Student: An arginine stands out on a loop of this target, a haloacid dehalogenase domain protein hydrolase from Cyanophyceae. How does an 88-residue minibinder meet that site?

The target is: MRLILDFDGVIADLSERYYRVYRWSLTEIATPEQTITPLSKTDFWQLERLKTTRPEIALKSGLTNSQTKQYIQLRKENAHALKNMIHDRIIDGSLQALQIAKSLGWEIMTVTMRRHSELAEVIRLNPRLEEFFPGDRRFTKPEEAEHDRDLNQKPLLLKTTLASLSPAESTWMVGDTEADIRAAQTCNIPVIAVLSGIRDRQILEDFRPDYIANDLLEAVTLIQTKL

The starting binder is: SEREAFMARMREVKALVDEVQRLLDASGDPGVAEIRRENEELKAMVDDLDEDSRSSGSSGGGSEDDDALLEFYRALAEELLAELRRRQ

Predicted structure:
Amino acid sequence: MRLILDFDGVIADLSERYYRVYRWSLTEIATPEQTITPLSKTDFWQLERLKTTRPEIALKSGLTNSQTKQYIQLRKENAHALKNMIHDRIIDGSLQALQIAKSLGWEIMTVTMRRHSELAEVIRLNPRLEEFFPGDRRFTKPEEAEHDRDLNQKPLLLKTTLASLSPAESTWMVGDTEADIRAAQTCNIPVIAVLSGIRDRQILEDFRPDYIANDLLEAVTLIQTKL
Amino acid sequence: SEREAFMARMREVKALVDEVQRLLDASGDPGVAEIRRENEELKAMVDDLDEDSRSSGSSGGGSEDDDALLEFYRALAEELLAELRRRQ
């Protein structure tokens, strides 16, 4: 059994990093005269999960129409800076799920839209992950890849990854976004969408994954019932 | 293509900004001054996005951020247009 995992929202919780970059972006943009009303982390993350646009989040926080472009740019430039990877944490239950999958003899790997350097930094900071994702089990976005949407790029990354591997008798994918669902469907792999990441349930349901689970632990349990 | 779709939407937003301007130019009402300032700012933001999407070569309709900005600008233009029509 081969288990293909997205990293963000399945193993790593990126909400604190996103929230800190969000708060920092507001302080960088605001003028001294401006009243800024930052969202709480809970409210911010709920809006992100609903795919609320970055201009709308900026306006809800007290920025002006003309400040929305700078807000988008600062988030884009800083959300994936290596110095900020220190804020990522392992999602509750994900280490237990990985331990179970390993004890069952499953081949575990990650296919992620993170750059190699980003993934390496998070694993360095969370060394218990290393035994599950040695270097030959990490499949990342090429550093020189053109900028494009994850929805378009993730299927290509997954296809390239599968082409580099020996055939498996059974393969399952677990991801937290529509890009993961689309990638699995394009490659004819059953996919479980988890609610532990950056998407509301309804958004995931609209893409018709094979199953929805609360987190990786539940997803691993579900796969066991289907083998 | 996604680039063709983005450029088509850009043309639609520019047309909305131009229609707002046409109504402003036809108005002699000093009460629309704030709308005029807002539309000039909006035009500058739309032109800036259009210029960035053409000159970088990497932004041609594939960026979610560019899509979000363009739709945000469309909503602003539509609000200005609705406000002008309410004043008539």

Tutor: All structures and binding changes here are computed predictions, not measurements. That arginine is target R149, which pairs with D67 on binder helix 3. On the same helix, D65 pairs with target R54, L69 rests against target K69 and I72, and F72 covers target P55, L59, N65 and T68. From binder helix 2, D48 and D52 form salt bridges to target K69, and E41 hydrogen-bonds to target S66.

Student: Taking that as the parent sequence, would D48E with E64S mature affinity?

Tutor: No, predicted affinity erodes sharply. The model cannot confidently place this mutant. D48 bridges to target K69 in the parent and E64 lies against target R149, so either edit could be responsible.

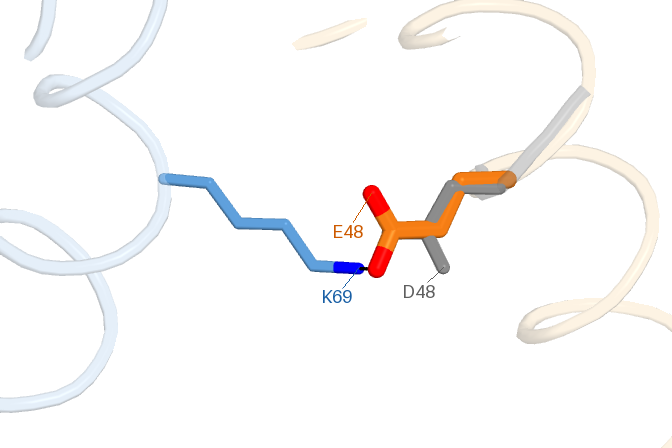
D48E is shown near target K69, with the old side chain gray, the new one orange and target residues blue. The close-ups each come from a single predicted structure, whose polar contacts are dashed; only those that persist from model to model count as bonds in the text.

Student: What happens to binding with G60A?

Tutor: It likely stays put. Neither glycine nor alanine at this loop position keeps a contact with the target.

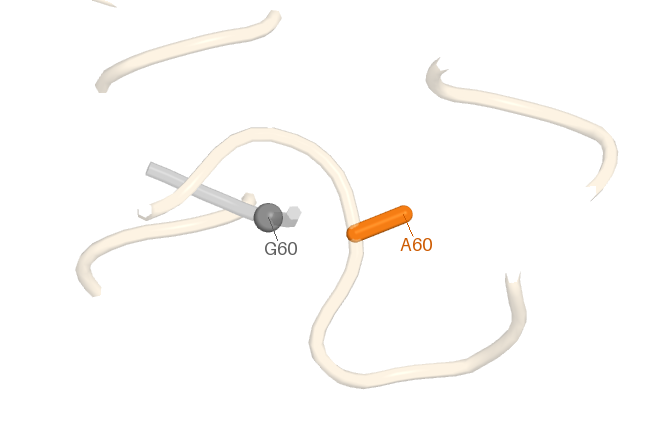
G60A is shown with no target residue close enough to draw.

Student: Is binding preserved with A68D?

Tutor: Yes, essentially, in the prediction. Aspartate sits against target T53 on helix 3's contact face, just as alanine does. The parent sequence stands.

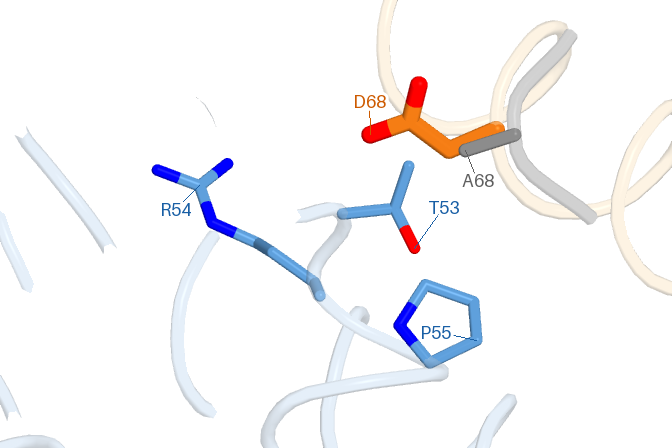
A68D is shown with target T53, R54 and P55.

Student: Would G60A with G62V count as affinity-maturing?

Tutor: Yes, predicted affinity improves, and both edits carry forward. Loop residue G62 only grazes target R149, whereas V62 hydrogen-bonds to it through the backbone. Since G60A alone is neutral, valine probably matters, perhaps by restraining a flexible loop.

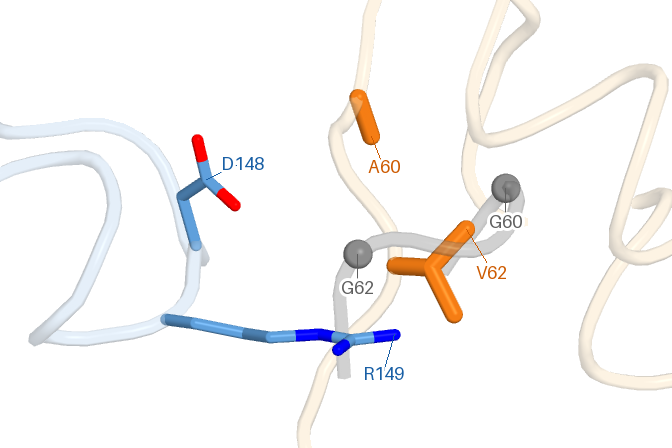
G62V and G60A are shown with target D148 and R149.

Student: What does F72L do to binding?

Tutor: It likely goes up greatly, and this becomes the parent sequence. Leucine only brushes the four target residues that phenylalanine covers, but A68 and L69 now reach target P55, and E64 bridges to target K51, while M45 leaves target N65. The smaller side chain may let helix 3 settle better.

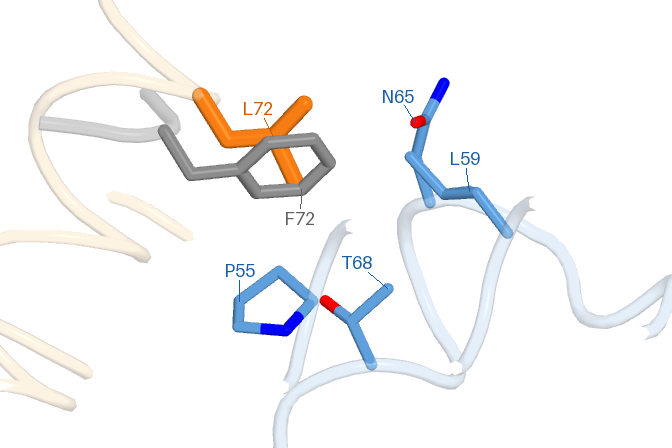
F72L is shown with target P55, L59, N65 and T68.

Student: Is binding preserved with E2D and E78L?

Tutor: Yes, predicted binding hardly moves, and neither edit is kept. On helix 1, position 2 trades an unfavorable closeness to target D148 for a hydrogen bond to target N152. Position 78 makes no lasting contact either way.

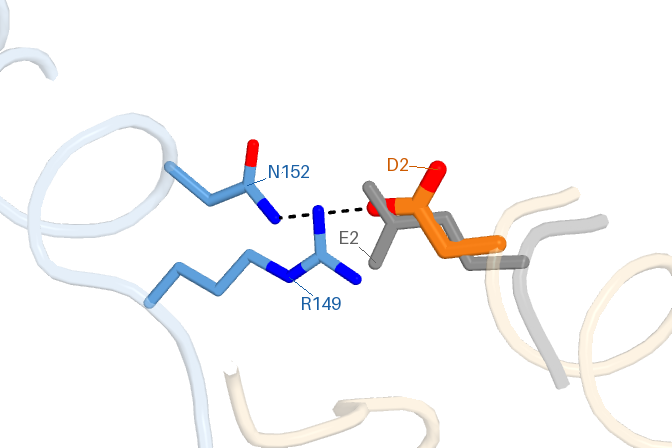
E2D is shown with target R149 and N152.

Student: Would E2N, V62I, E64D and D65S together mature affinity?

Tutor: No, modelled affinity falls steeply, with no reliable placement. Serine removes the charge that pairs with target R54, and the shorter D64 may miss target K51, though no edit can be singled out.

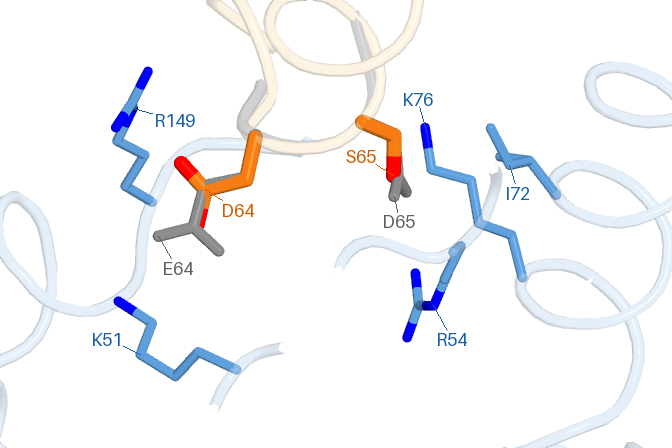
D65S and E64D are laid onto the parent's pose near target K51, R54, I72 and R149.

Student: What happens in the mutant with E2D and A75R?

Tutor: Binding likely stays level, so the parent sequence remains. D2 merely skims target N152, and position 75 on helix 3 holds no contact as alanine or arginine.

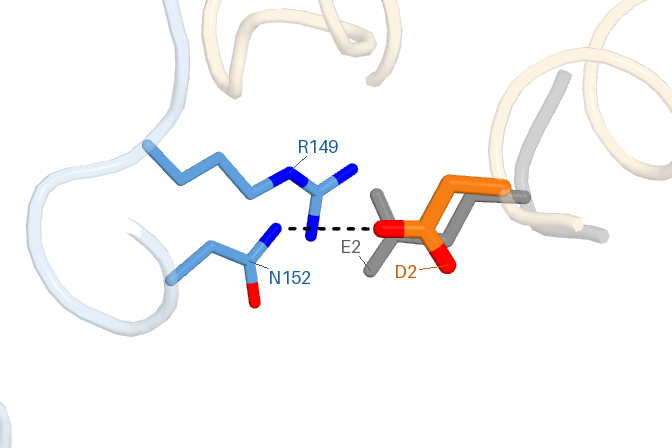
E2D is shown beside target R149 and N152.

Student: Does binding survive R9S, E41K, V62G and L72F?

Tutor: It is predicted to be much reduced. The hydrogen bonds from position 41 to target S66 and from 62 to target R149 disappear. Phenylalanine regains its patch while E64 loses target K51, consistent with bulk at 72 hindering the fit, though the effects are entangled.

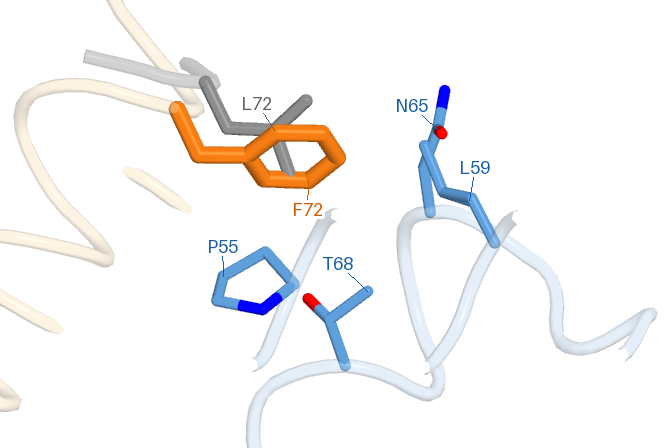
L72F is shown with target P55, L59, N65 and T68.

Student: Would Q21E, E41D, D52N and V62G be a maturing combination?

Tutor: No, computed affinity erodes. The shorter D41 misses target S66, neutral N52 gives up the bridge to target K69, and E64 loses target K51. Position 21 stays out of contact. G62 keeps the backbone bond to target R149 here, so that bond does not require valine.

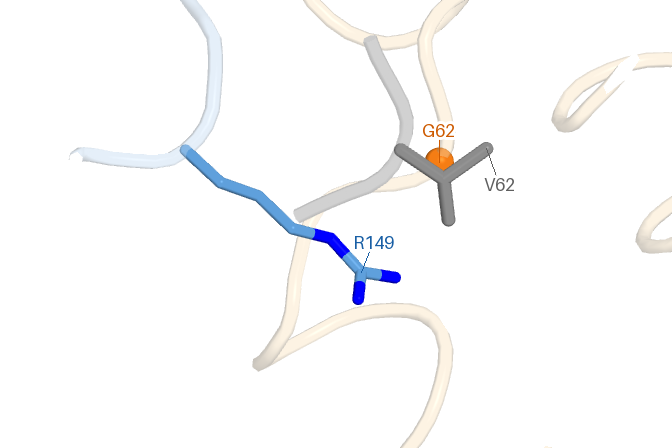
V62G is shown with target R149.

Student: What becomes of binding with D48W, V62W, E64Q and L69Q?

Tutor: It likely drops a long way, and the complex is uncertain. The edits remove charges facing target K69 and K51 and make polar a leucine that lies against target P55 and I72. Any of these, or the added bulk, might hurt.

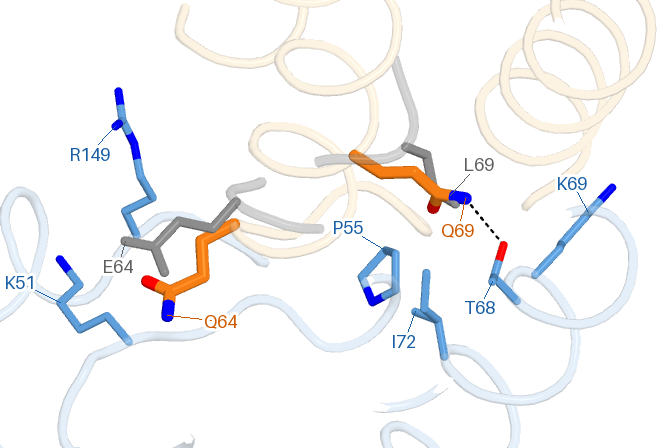
L69Q and E64Q are shown with target K51, P55, K69, I72 and R149.

Student: Is binding preserved with E2D, A5R, R9N and A75R?

Tutor: Preserved and improved, the model predicts, and all four join the parent sequence. D2, still near target D148, now bridges to target R149 and hydrogen-bonds to target N152. S63 gains a backbone bond to target R149, and R75 grazes target L59. E2D with A75R is neutral, so the helix 1 edits at 5 or 9 seem to contribute, but neither has a steady contact to explain how.

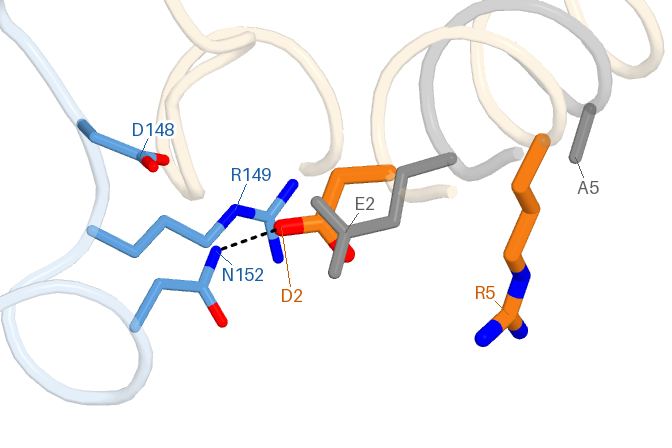
E2D and A5R are shown with target D148, R149 and N152.

Student: Would A68E mature affinity?

Tutor: No, expected affinity erodes severely. Glutamate keeps alanine's contacts with target T53 and P55 and even adds a salt bridge and hydrogen bond to target R54. But G61, S63 and E64 lose their bonds to target H147, R149 and K51, respectively. Aspartate is tolerated in the starting binder, so length may matter more than charge.

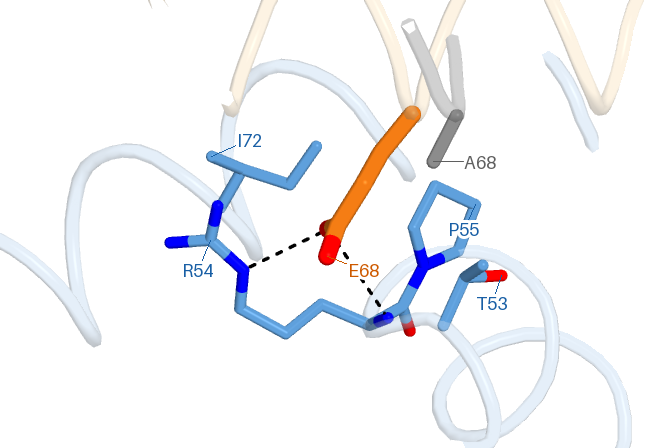
A68E is shown with target T53, R54, P55 and I72.

Student: What happens with L49A, E64P, D65H and L69S?

Tutor: Binding likely goes far down, and no dependable arrangement emerges. Plausible causes include losing the acids facing target K51 and R54, and L69's nonpolar contact with target P55 and I72.

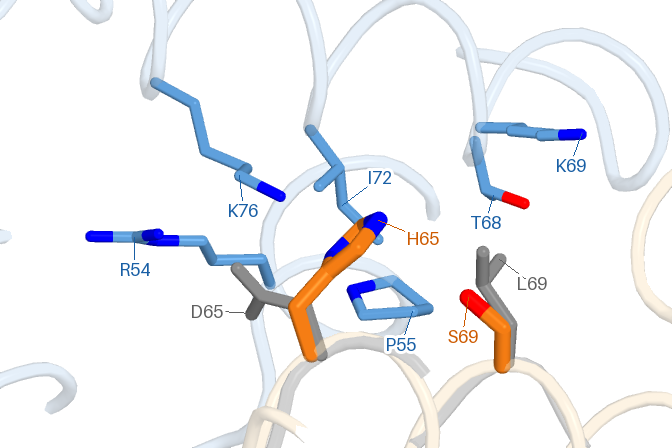
D65H and L69S are laid onto the parent's pose near target R54, P55, K69 and I72.

Student: Is binding preserved with D48S?

Tutor: Yes, it is predicted to be about the same, and the edit is not kept. A hydrogen bond replaces the salt bridge to target K69, perhaps sufficient because D52 still offers a charge.

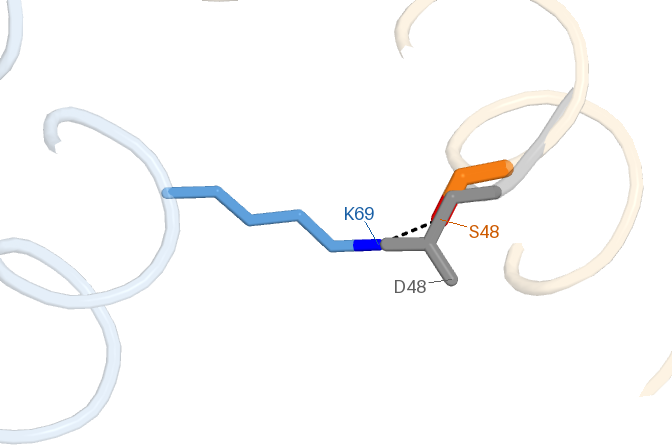
D48S is shown with target K69.

Student: Would D67N, A68D, L69D and Y73W mature affinity?

Tutor: No, predicted affinity plunges, leaving the binder's position unclear. N67 lacks the charge that pairs with target R149, and D69 would press a charge against target P55 and I72. Both are suspects, but neither is isolated.

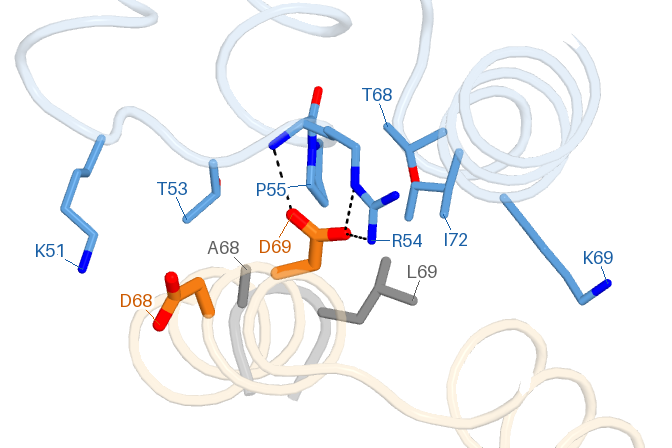
L69D and A68D are shown with target T53, P55, K69 and I72.

Student: How does binding respond to V62W with S63Q?

Tutor: It likely goes down. Q63 finds hydrogen bonds to target K76 and H147, but both loop positions lose their backbone bonds to target R149. G61 also loses target H147, and D2 loses target N152. The new contacts apparently cannot compensate.

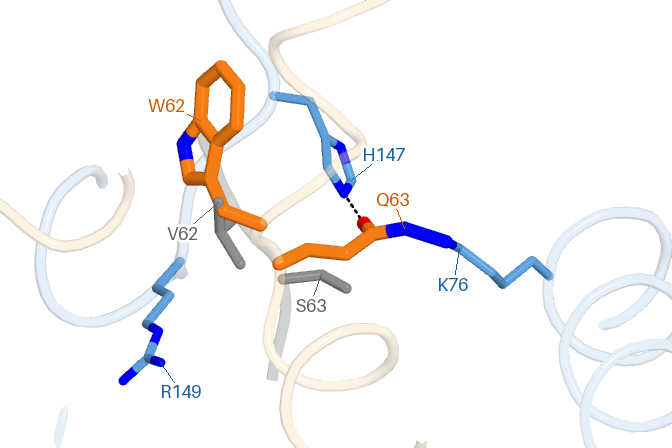
S63Q and V62W are shown with target K76, H147 and R149.

Student: Is binding preserved with E41A and D67S?

Tutor: No, modelled binding is reduced. Alanine cannot keep the hydrogen bond to target S66, serine drops the bridge to target R149, and D2 loses its bond to target N152. Either edit may be the cause.

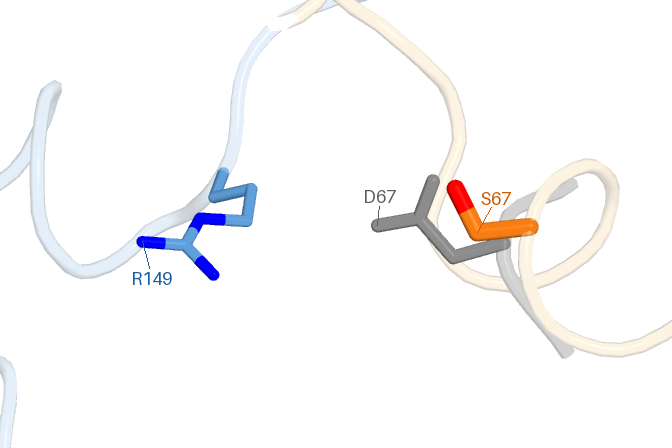
D67S is shown with target R149.

Student: Which design comes out best overall?

Tutor: The one carrying E2D, A5R, R9N, G60A, G62V, F72L and A75R. It has a confidently modelled interface and is predicted to bind far better than the start.

Its sequence is: SDRERFMANMREVKALVDEVQRLLDASGDPGVAEIRRENEELKAMVDDLDEDSRSSGSSAGVSEDDDALLELYRRLAEELLAELRRRQ

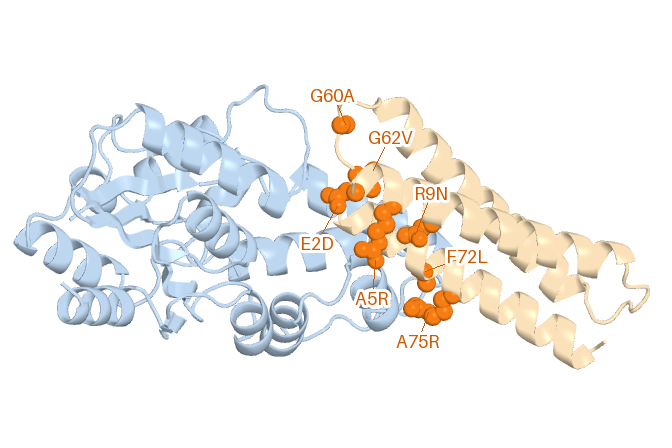
The final complex shows the target in pale blue and the binder in pale orange, with side chains changed from the start as orange spheres.

Student: So what does this target want from a binder?

Tutor: The predictions favor acids facing its basic residues: D2 and D67 for target R149, E64 for target K51, D65 for target R54, and D52 for target K69, where binder position 48 can be aspartate or serine. Glutamate at 41 has the reach for target S66. The loop from 61 to 63 offers its backbone to target H147 and R149, with valine favored at 62.

On helix 3, they favor a compact nonpolar face: alanine at 68, leucine at 69, and leucine rather than phenylalanine at 72. They argue against glutamate at 68 and, less certainly because those edits come in groups, against polar residues at 69, tryptophan at 62 and stripping away the acids. A new contact is a poor trade when it costs the surrounding ones.